# Fitting a nanobody to an acidic face of a ChrR-like cupin

How does a binder grip a surface crowded with carboxylates, which hold water tightly and are costly to bury without a partner? That is the problem posed by this site on a ChrR-like cupin domain-containing protein from Halobacteria. Every structure and outcome here is predicted, and none comes from a binding measurement.

Target sequence: MYKSSRDKGSSVPTIDRELFDPFGEDSGLNWEEERPGVYERVVYEDEDGQCTRFVRMEPGAEIPDRITHDFYEEVFIIEGGLIDTHLDEVFTRGMYCCRTPGMEHGPYVAPIGCLTIGHRYYD

Starting nanobody: QVQLVESGGGLVQAGGSLRLSCAASGFTSVSKLMAWFRRAPGKEREFVAAIRLAKGNIYYTDSVKGRFTISRDHAKNTVSLQMNSLRPEDTAVYYCARRGLDDLSPDESAFYYWGQGTRVTVSA

The two are predicted to dock like this:
């Protein structure tokens, strides 16, 4: 059983914050490199791991493995695009997916880079 | 940037206990898996245990179930491995790792960040 953060108060810099630039220097947010050329920037996350995040792939970046995970995930492509090398398909700006736990996806290449926003959650 | 620093290794007699700690800094997400791997002399590095920091999902390799307990400290970015009923075959360098991919696979190639390791020696 996990304790609530209520008693110790962990500040989530984005909760109850009106519209702001999540990429600005005063956002309080940071990029973490997840693999070469692939970065994650978490905008919102709770103690249970529900989160909203941006993923940025630099031009030429790759995610070379088939991917599965134990959570639900929605993804929207904001800019650029992905080549799915298993499906031989190109996914571009404006495209969306909702994955349930265990859905295989990827591998990907982002020849011109790609920026996505995603939501990750559990039952 | 993420840094992982292990501590708590040492020499202990068989049947004894030891607690390893992994101090982590620079995390931007608590949903990634943190894991312990170990490398025994002359062997390849192998998975020991993993925990998801936010959700608390826990995984163990079969040979340590019931003896080792992985946990997180409510003080941020700290993961521990309580090792009880230690055996000489638990002798290894123990490494803390953080997954770079959201994949559930215990394969070490899915872990992007690694600590330097801490040595555990279990004497007969």
């Amino acid at each position: 059983m996990y304790k609530s953060s209520r008693d110790k108060g962990s500040s989530v810099p984005t909760i109850d914050r009106e519209l702001f630039d999540p990429f600005g220097e005063d956002s309080g947010l940071n990029w973490e490199e997840e693999r070469p050329g692939v970065y994650e920037r978490v905008v919102y996350e709770d103690e249970d791991g529900q989160c909203t995040r941006f993923v940025r792939m630099e031009p030429g970046a790759e995610i070379p493995d088939r991917i599965t995970h134990d959570f639900y995930e929605e993804v929207f492509i904001i800019e650029g695009g992905l080549i799915d090398t298993h499906l031989d398909e190109v996914f571009t700006r404006g495209m969306y997916c909702c994955r349930t736990p265990g859905m295989e996806h990827g591998p990907y290449v982002a020849p011109i880079g790609c920026l996505t926003i995603g939501h990750r959650y559990y039952d | 940037q993420v840094q992982l620093v292990e501590s708590g290794g040492g020499l202990v007699q068989a049947g004894g206990s030891l607690r390893l700690s992994c101090a982590a800094s620079g995390f931007t997400s608590v949903s990634k898996l943190m894991a312990w791997f170990r490398r025994a002399p002359g062997k390849e590095r192998e998975f020991v245990a993993a925990i998801r920091l936010a959700k608390g999902n826990i995984y163990y390799t079969d040979s340590v179930k019931g003896r080792f307990t992985i946990s997180r400290d409510h003080a941020k970015n700290t993961v521990s491995l309580q090792m009880n009923s230690l055996r000489p075959e638990d002798t290894a360098v123990y490494y803390c790792a953080r997954r770079g991919l959201d994949d559930l696979s215990p394969d070490e190639s899915a872990f992007y960040y690694w600590g330097q390791g801490t040595r555990v020696t279990v004497s007969a």

Numbering is sequential along each chain and follows no antibody scheme. Each mutant is made from the current lead, initially the starting nanobody, and compared with it.

## G100D + L101P

In CDR3, G100 grazes target E34 and L101 rests against target R35. What happens with aspartate and proline there?

The modelled interaction gets weaker, and no reliable pose emerges. Charge repulsion or a constrained backbone could be responsible.

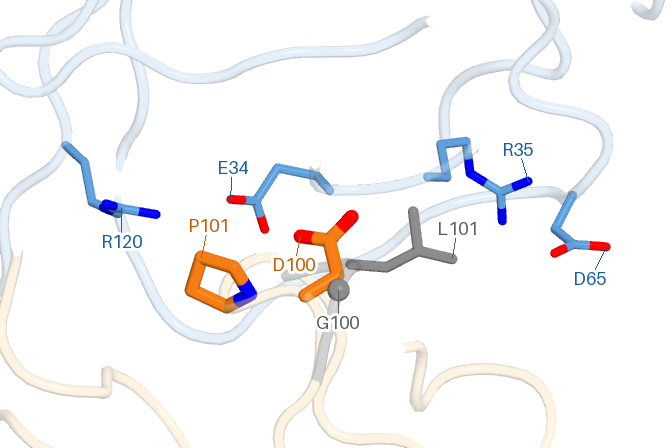
G100D + L101P overlaid on the lead's pose near target E34 and R35, with old side chains gray, new ones orange and target residues blue. The close-ups each come from a single predicted structure, whose polar contacts are dashed; a bond that most other predictions lack is treated as absent in the text.

## G56R + D103E

G56 in CDR2 has no lasting contact, while D103 in CDR3 brushes target R66 and T68. Do longer, charged side chains matter?

Predicted strength hardly moves, so the lead stays. The pose shifts, with R56 against target Y122 and E103 against the like-charged target D65. Contacts gained may offset those that CDR1 loses.

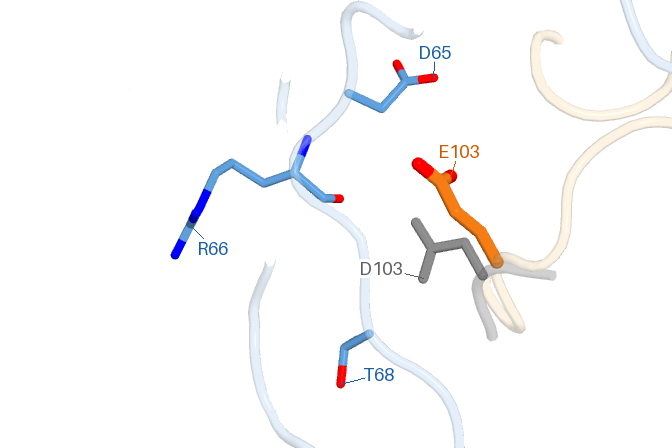
D103E beside target D65, R66 and T68.

## G56A + D103S

What about small, neutral residues at those same positions?

Again the modelled interaction is about as strong, and neither mutation is kept. A56 finds no partner and S103 only skims target T68, suggesting that the charge at 103 is dispensable.

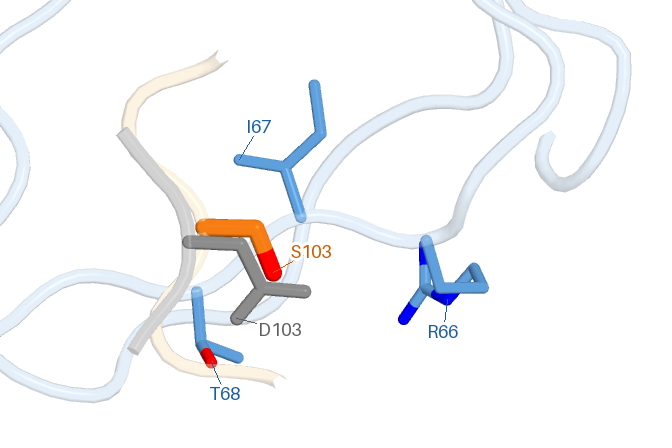
D103S with target R66, I67 and T68.

## G100I + L104T

G100 lies at the edge of target E34, and L104, also in CDR3, leans on target D70. How does the loop take two β-branched residues?

The result is a weaker modelled interaction, without a dependable pose. Branching near the backbone may distort the loop, though either mutation could be at fault.

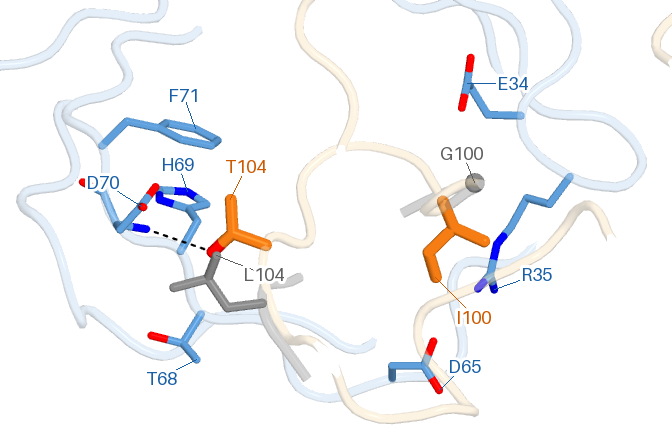
G100I + L104T near target E34, R35 and D70.

## T28K + R99K

T28 in CDR1 touches target N30 and hydrogen-bonds to target E32, whereas R99 in CDR3 has no regular partner. What do two lysines do on an acidic surface?

They leave the modelled interaction much as it was and are not adopted. Of threonine's contacts, K28 retains only the backbone bond to E32. It forms no salt bridge, so its charge apparently goes unused.

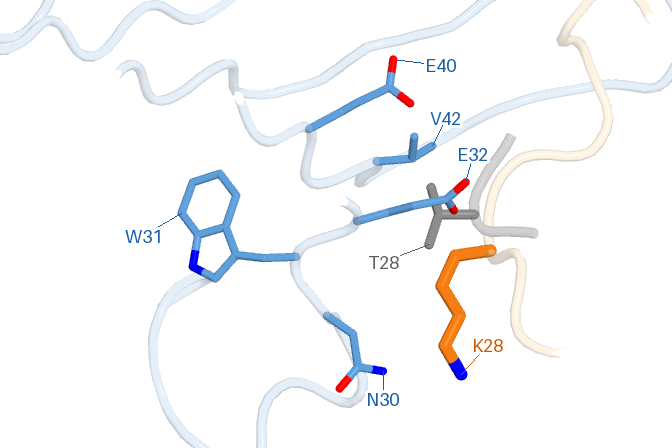
T28K beside target N30 and E32.

## D103T + A110W

D103 lightly touches target R66 and T68, and A110 in CDR3 makes no stable contact. What follows from threonine and tryptophan?

The modelled interaction gets stronger, making this the current lead. T103 packs against target I67 and hydrogen-bonds to the T68 backbone, while W110 lies on target D65. Binder N57 and Y59 gain bonds to target D70, although binder D102 loses its salt bridge to target R53. Added packing plausibly helps, but the credit cannot be divided.

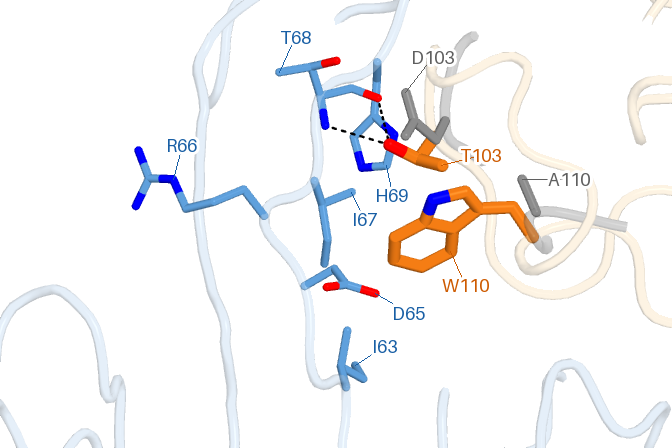
D103T + A110W with target D65, I67 and T68.

## K55R

K55 in CDR2 sits against target D48. Does arginine, with the same charge, behave differently?

Predicted strength is essentially unchanged, so lysine stays. R55 bonds to the D48 backbone and reaches target Y122, but losses elsewhere, including binder N57's bond to target D70, may cancel this.

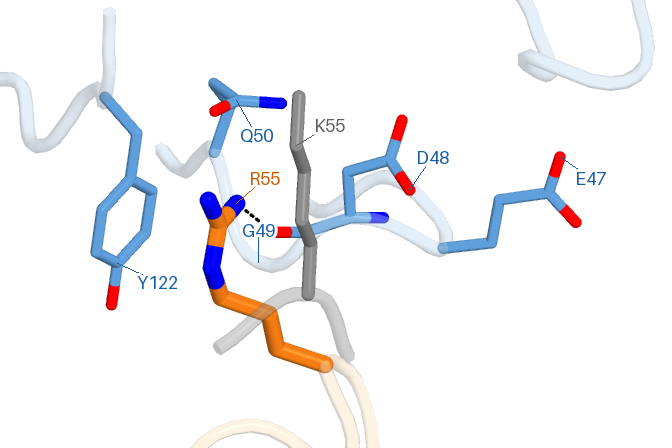
K55R near target D48 and Y122.

## Y59R + L104F

Y59 in CDR2 hydrogen-bonds to target D70. L104 lies along target T68, H69 and D70, pairing backbones with T68. How do arginine and phenylalanine compare?

This mutant weakens the modelled interaction. R59 has no steady partner, F104 scarcely reaches D70, and neighbouring CDR3 residues lose their packing on target I67. The ring may fit poorly, though the lost tyrosine bond could matter too.

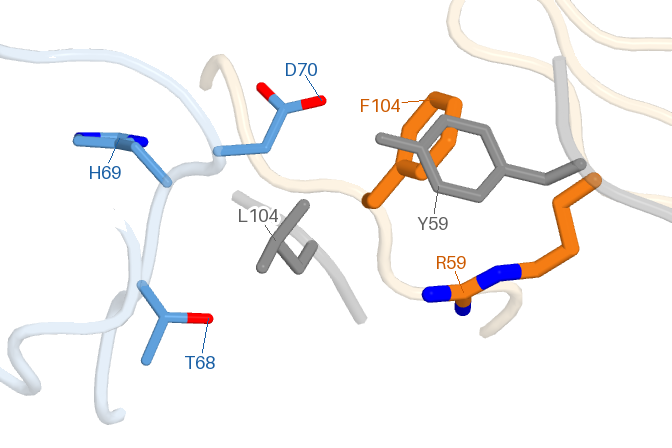
Y59R + L104F beside target T68, H69 and D70.

## L101I

L101 now contacts target R35, I63 and I67 and shares a backbone hydrogen bond with target E34. Can moving one methyl group matter?

It can: the modelled interaction strengthens, and I101 joins the lead. It keeps those three contacts and packs on E34 in place of the bond. Its shape probably suits this partly nonpolar patch better.

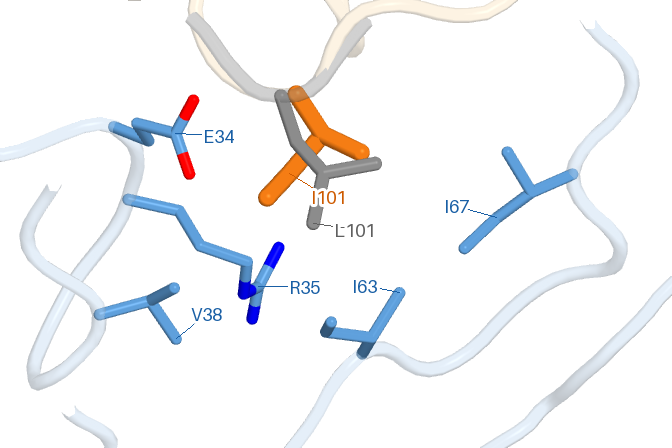
L101I among target E34, R35, I63 and I67.

## D102R

D102 in CDR3 forms a salt bridge with target R120, touches target F71 and bonds through its backbone to target H69. What does reversing its charge do against so acidic a protein?

The modelled interaction becomes far weaker, and no trustworthy pose remains. Arginine would face R120, so local charge probably outweighs the target's overall charge.

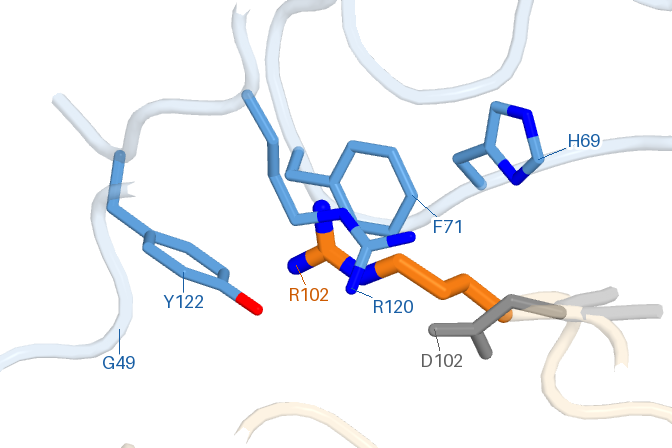
D102R overlaid on the lead's pose near target H69, F71 and R120.

## S31N + K55R

S31 in CDR1 now only grazes target E45, and K55 rests on target Y122. What do asparagine and arginine bring together?

A stronger modelled interaction results, and both are carried forward. N31 packs against E45 and hydrogen-bonds to it, while R55 adds a bond to the backbone of target D48. Since K55R was neutral earlier, the longer reach of N31 is the likelier cause, though it is not tested alone.

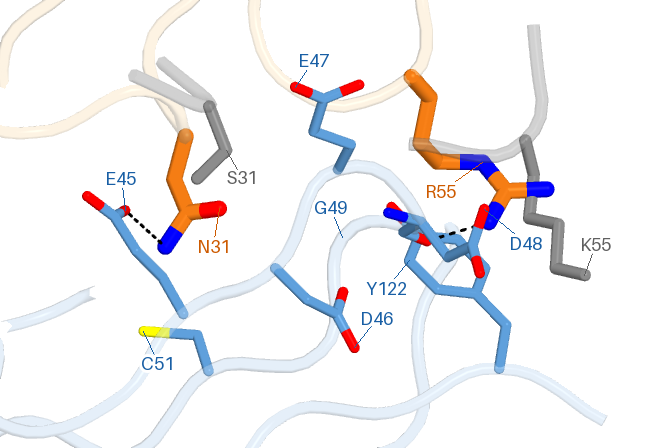
S31N + K55R with target E45, D48 and Y122.

## G100I

G100 still just brushes target E34. What if isoleucine replaces it as the only mutation?

The modelled interaction weakens sharply. I100 does pack on target E34 and R35, but binder K32 loses its salt bridge to E34, and binder N31 and T103 also lose contacts. Glycine's small size or flexibility seems to let the loops settle.

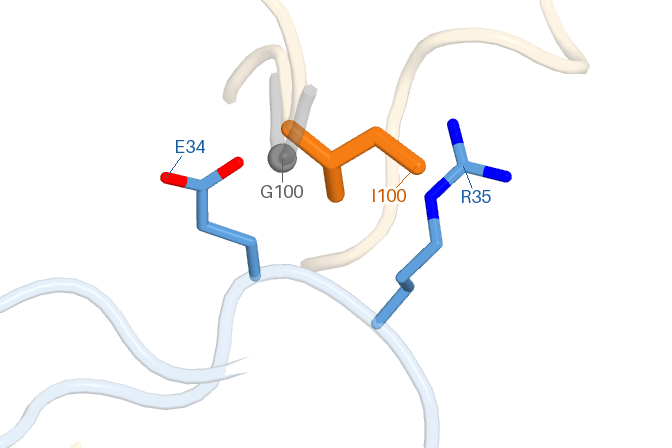
G100I beside target E34 and R35.

## R55G + L104D

R55 contacts target D48 and Y122, while L104 lines target T68 through D70. What comes of removing one side chain and making the other acidic?

The modelled interaction holds about level, and the lead stands. G55 pairs backbones with target E47. D104 keeps the T68 backbone bond and adds a bond to D70's backbone, despite their like charges. Main-chain bonding may compensate for what is lost.

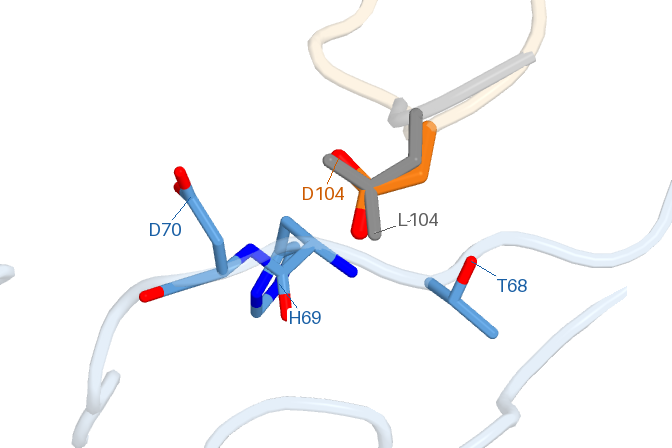
L104D with target T68, H69 and D70.

## I101L

I101 nestles among target E34, R35, I63 and I67. Is leucine equivalent in the current lead?

No, the modelled interaction is much weaker. L101 holds only I63 and I67, and binder T103 slips off I67. This supports a preference for isoleucine's shape.

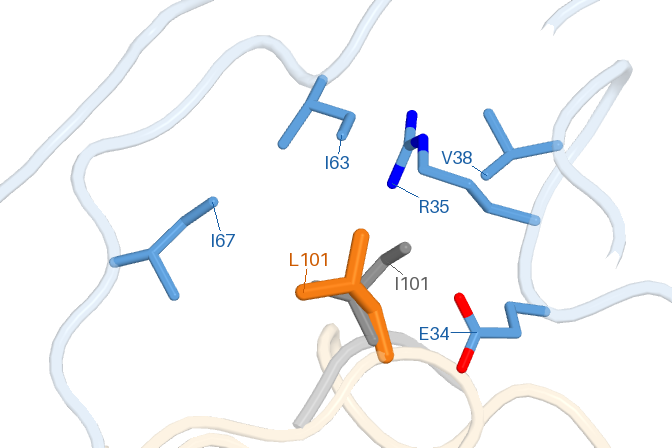
I101L among target E34, R35, I63 and I67.

## N57K + P106L

Neither N57 in CDR2 nor P106 in CDR3 now touches the target consistently. Do lysine and leucine make a difference there?

The modelled interaction gets stronger, and both enter the lead. K57 barely reaches target D70, and L106 has no lasting contact. Elsewhere, some contacts form, such as binder N31's bond to the backbone of target D46, and others break. These changes do not clearly explain the gain.

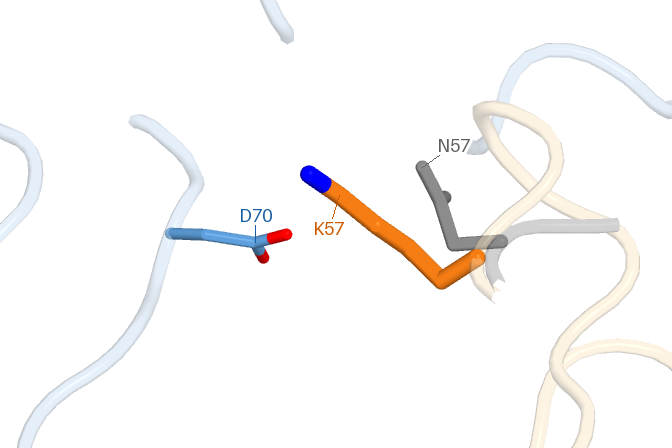
N57K near target D70.

## What does this target want from a binder?

The best design carries S31N + K55R + N57K + L101I + D103T + P106L + A110W. Its interface is confidently predicted, and its modelled interaction is far stronger than that of the starting nanobody.

Final sequence: QVQLVESGGGLVQAGGSLRLSCAASGFTSVNKLMAWFRRAPGKEREFVAAIRLARGKIYYTDSVKGRFTISRDHAKNTVSLQMNSLRPEDTAVYYCARRGIDTLSLDESWFYYWGQGTRVTVSA

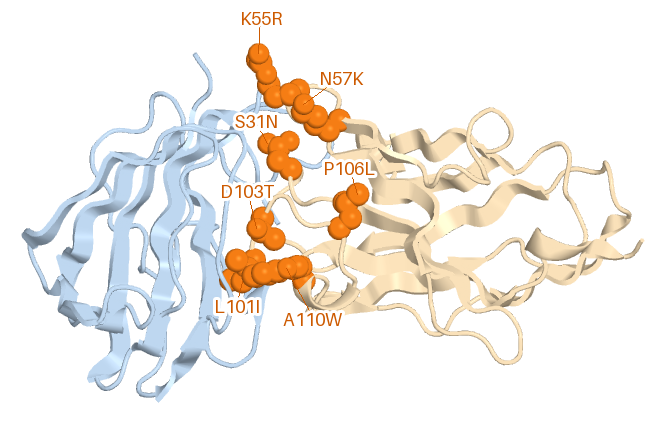
The final complex, with the target pale blue, the nanobody pale orange and side chains that differ from the start as orange spheres.

In CDR3, the predictions most clearly favor glycine at 100, isoleucine at 101 against target R35, I63 and I67, and aspartate at 102 opposite target R120. They also favor T103 and W110 as a pair. Position 104 pairs backbones with target T68, and binder Y112 and Y113 cover target E32 through P36.

At the carboxylates, the favored design places hydrogen-bond donors and positive charges precisely: binder T28 and R98 meet target E32, binder S29 and N31 meet target E45, binder K32 bridges target E34 and E40, and binder R52 bridges target D70. Position 55 appears tolerant, and K57 with L106 is favored for unclear reasons.

The predictions argue against bulk at 100, leucine at 101 and positive charge at 102. Less certainly, since these appear only in double mutants, they also disfavor proline at 101, arginine at 59, and threonine or phenylalanine at 104.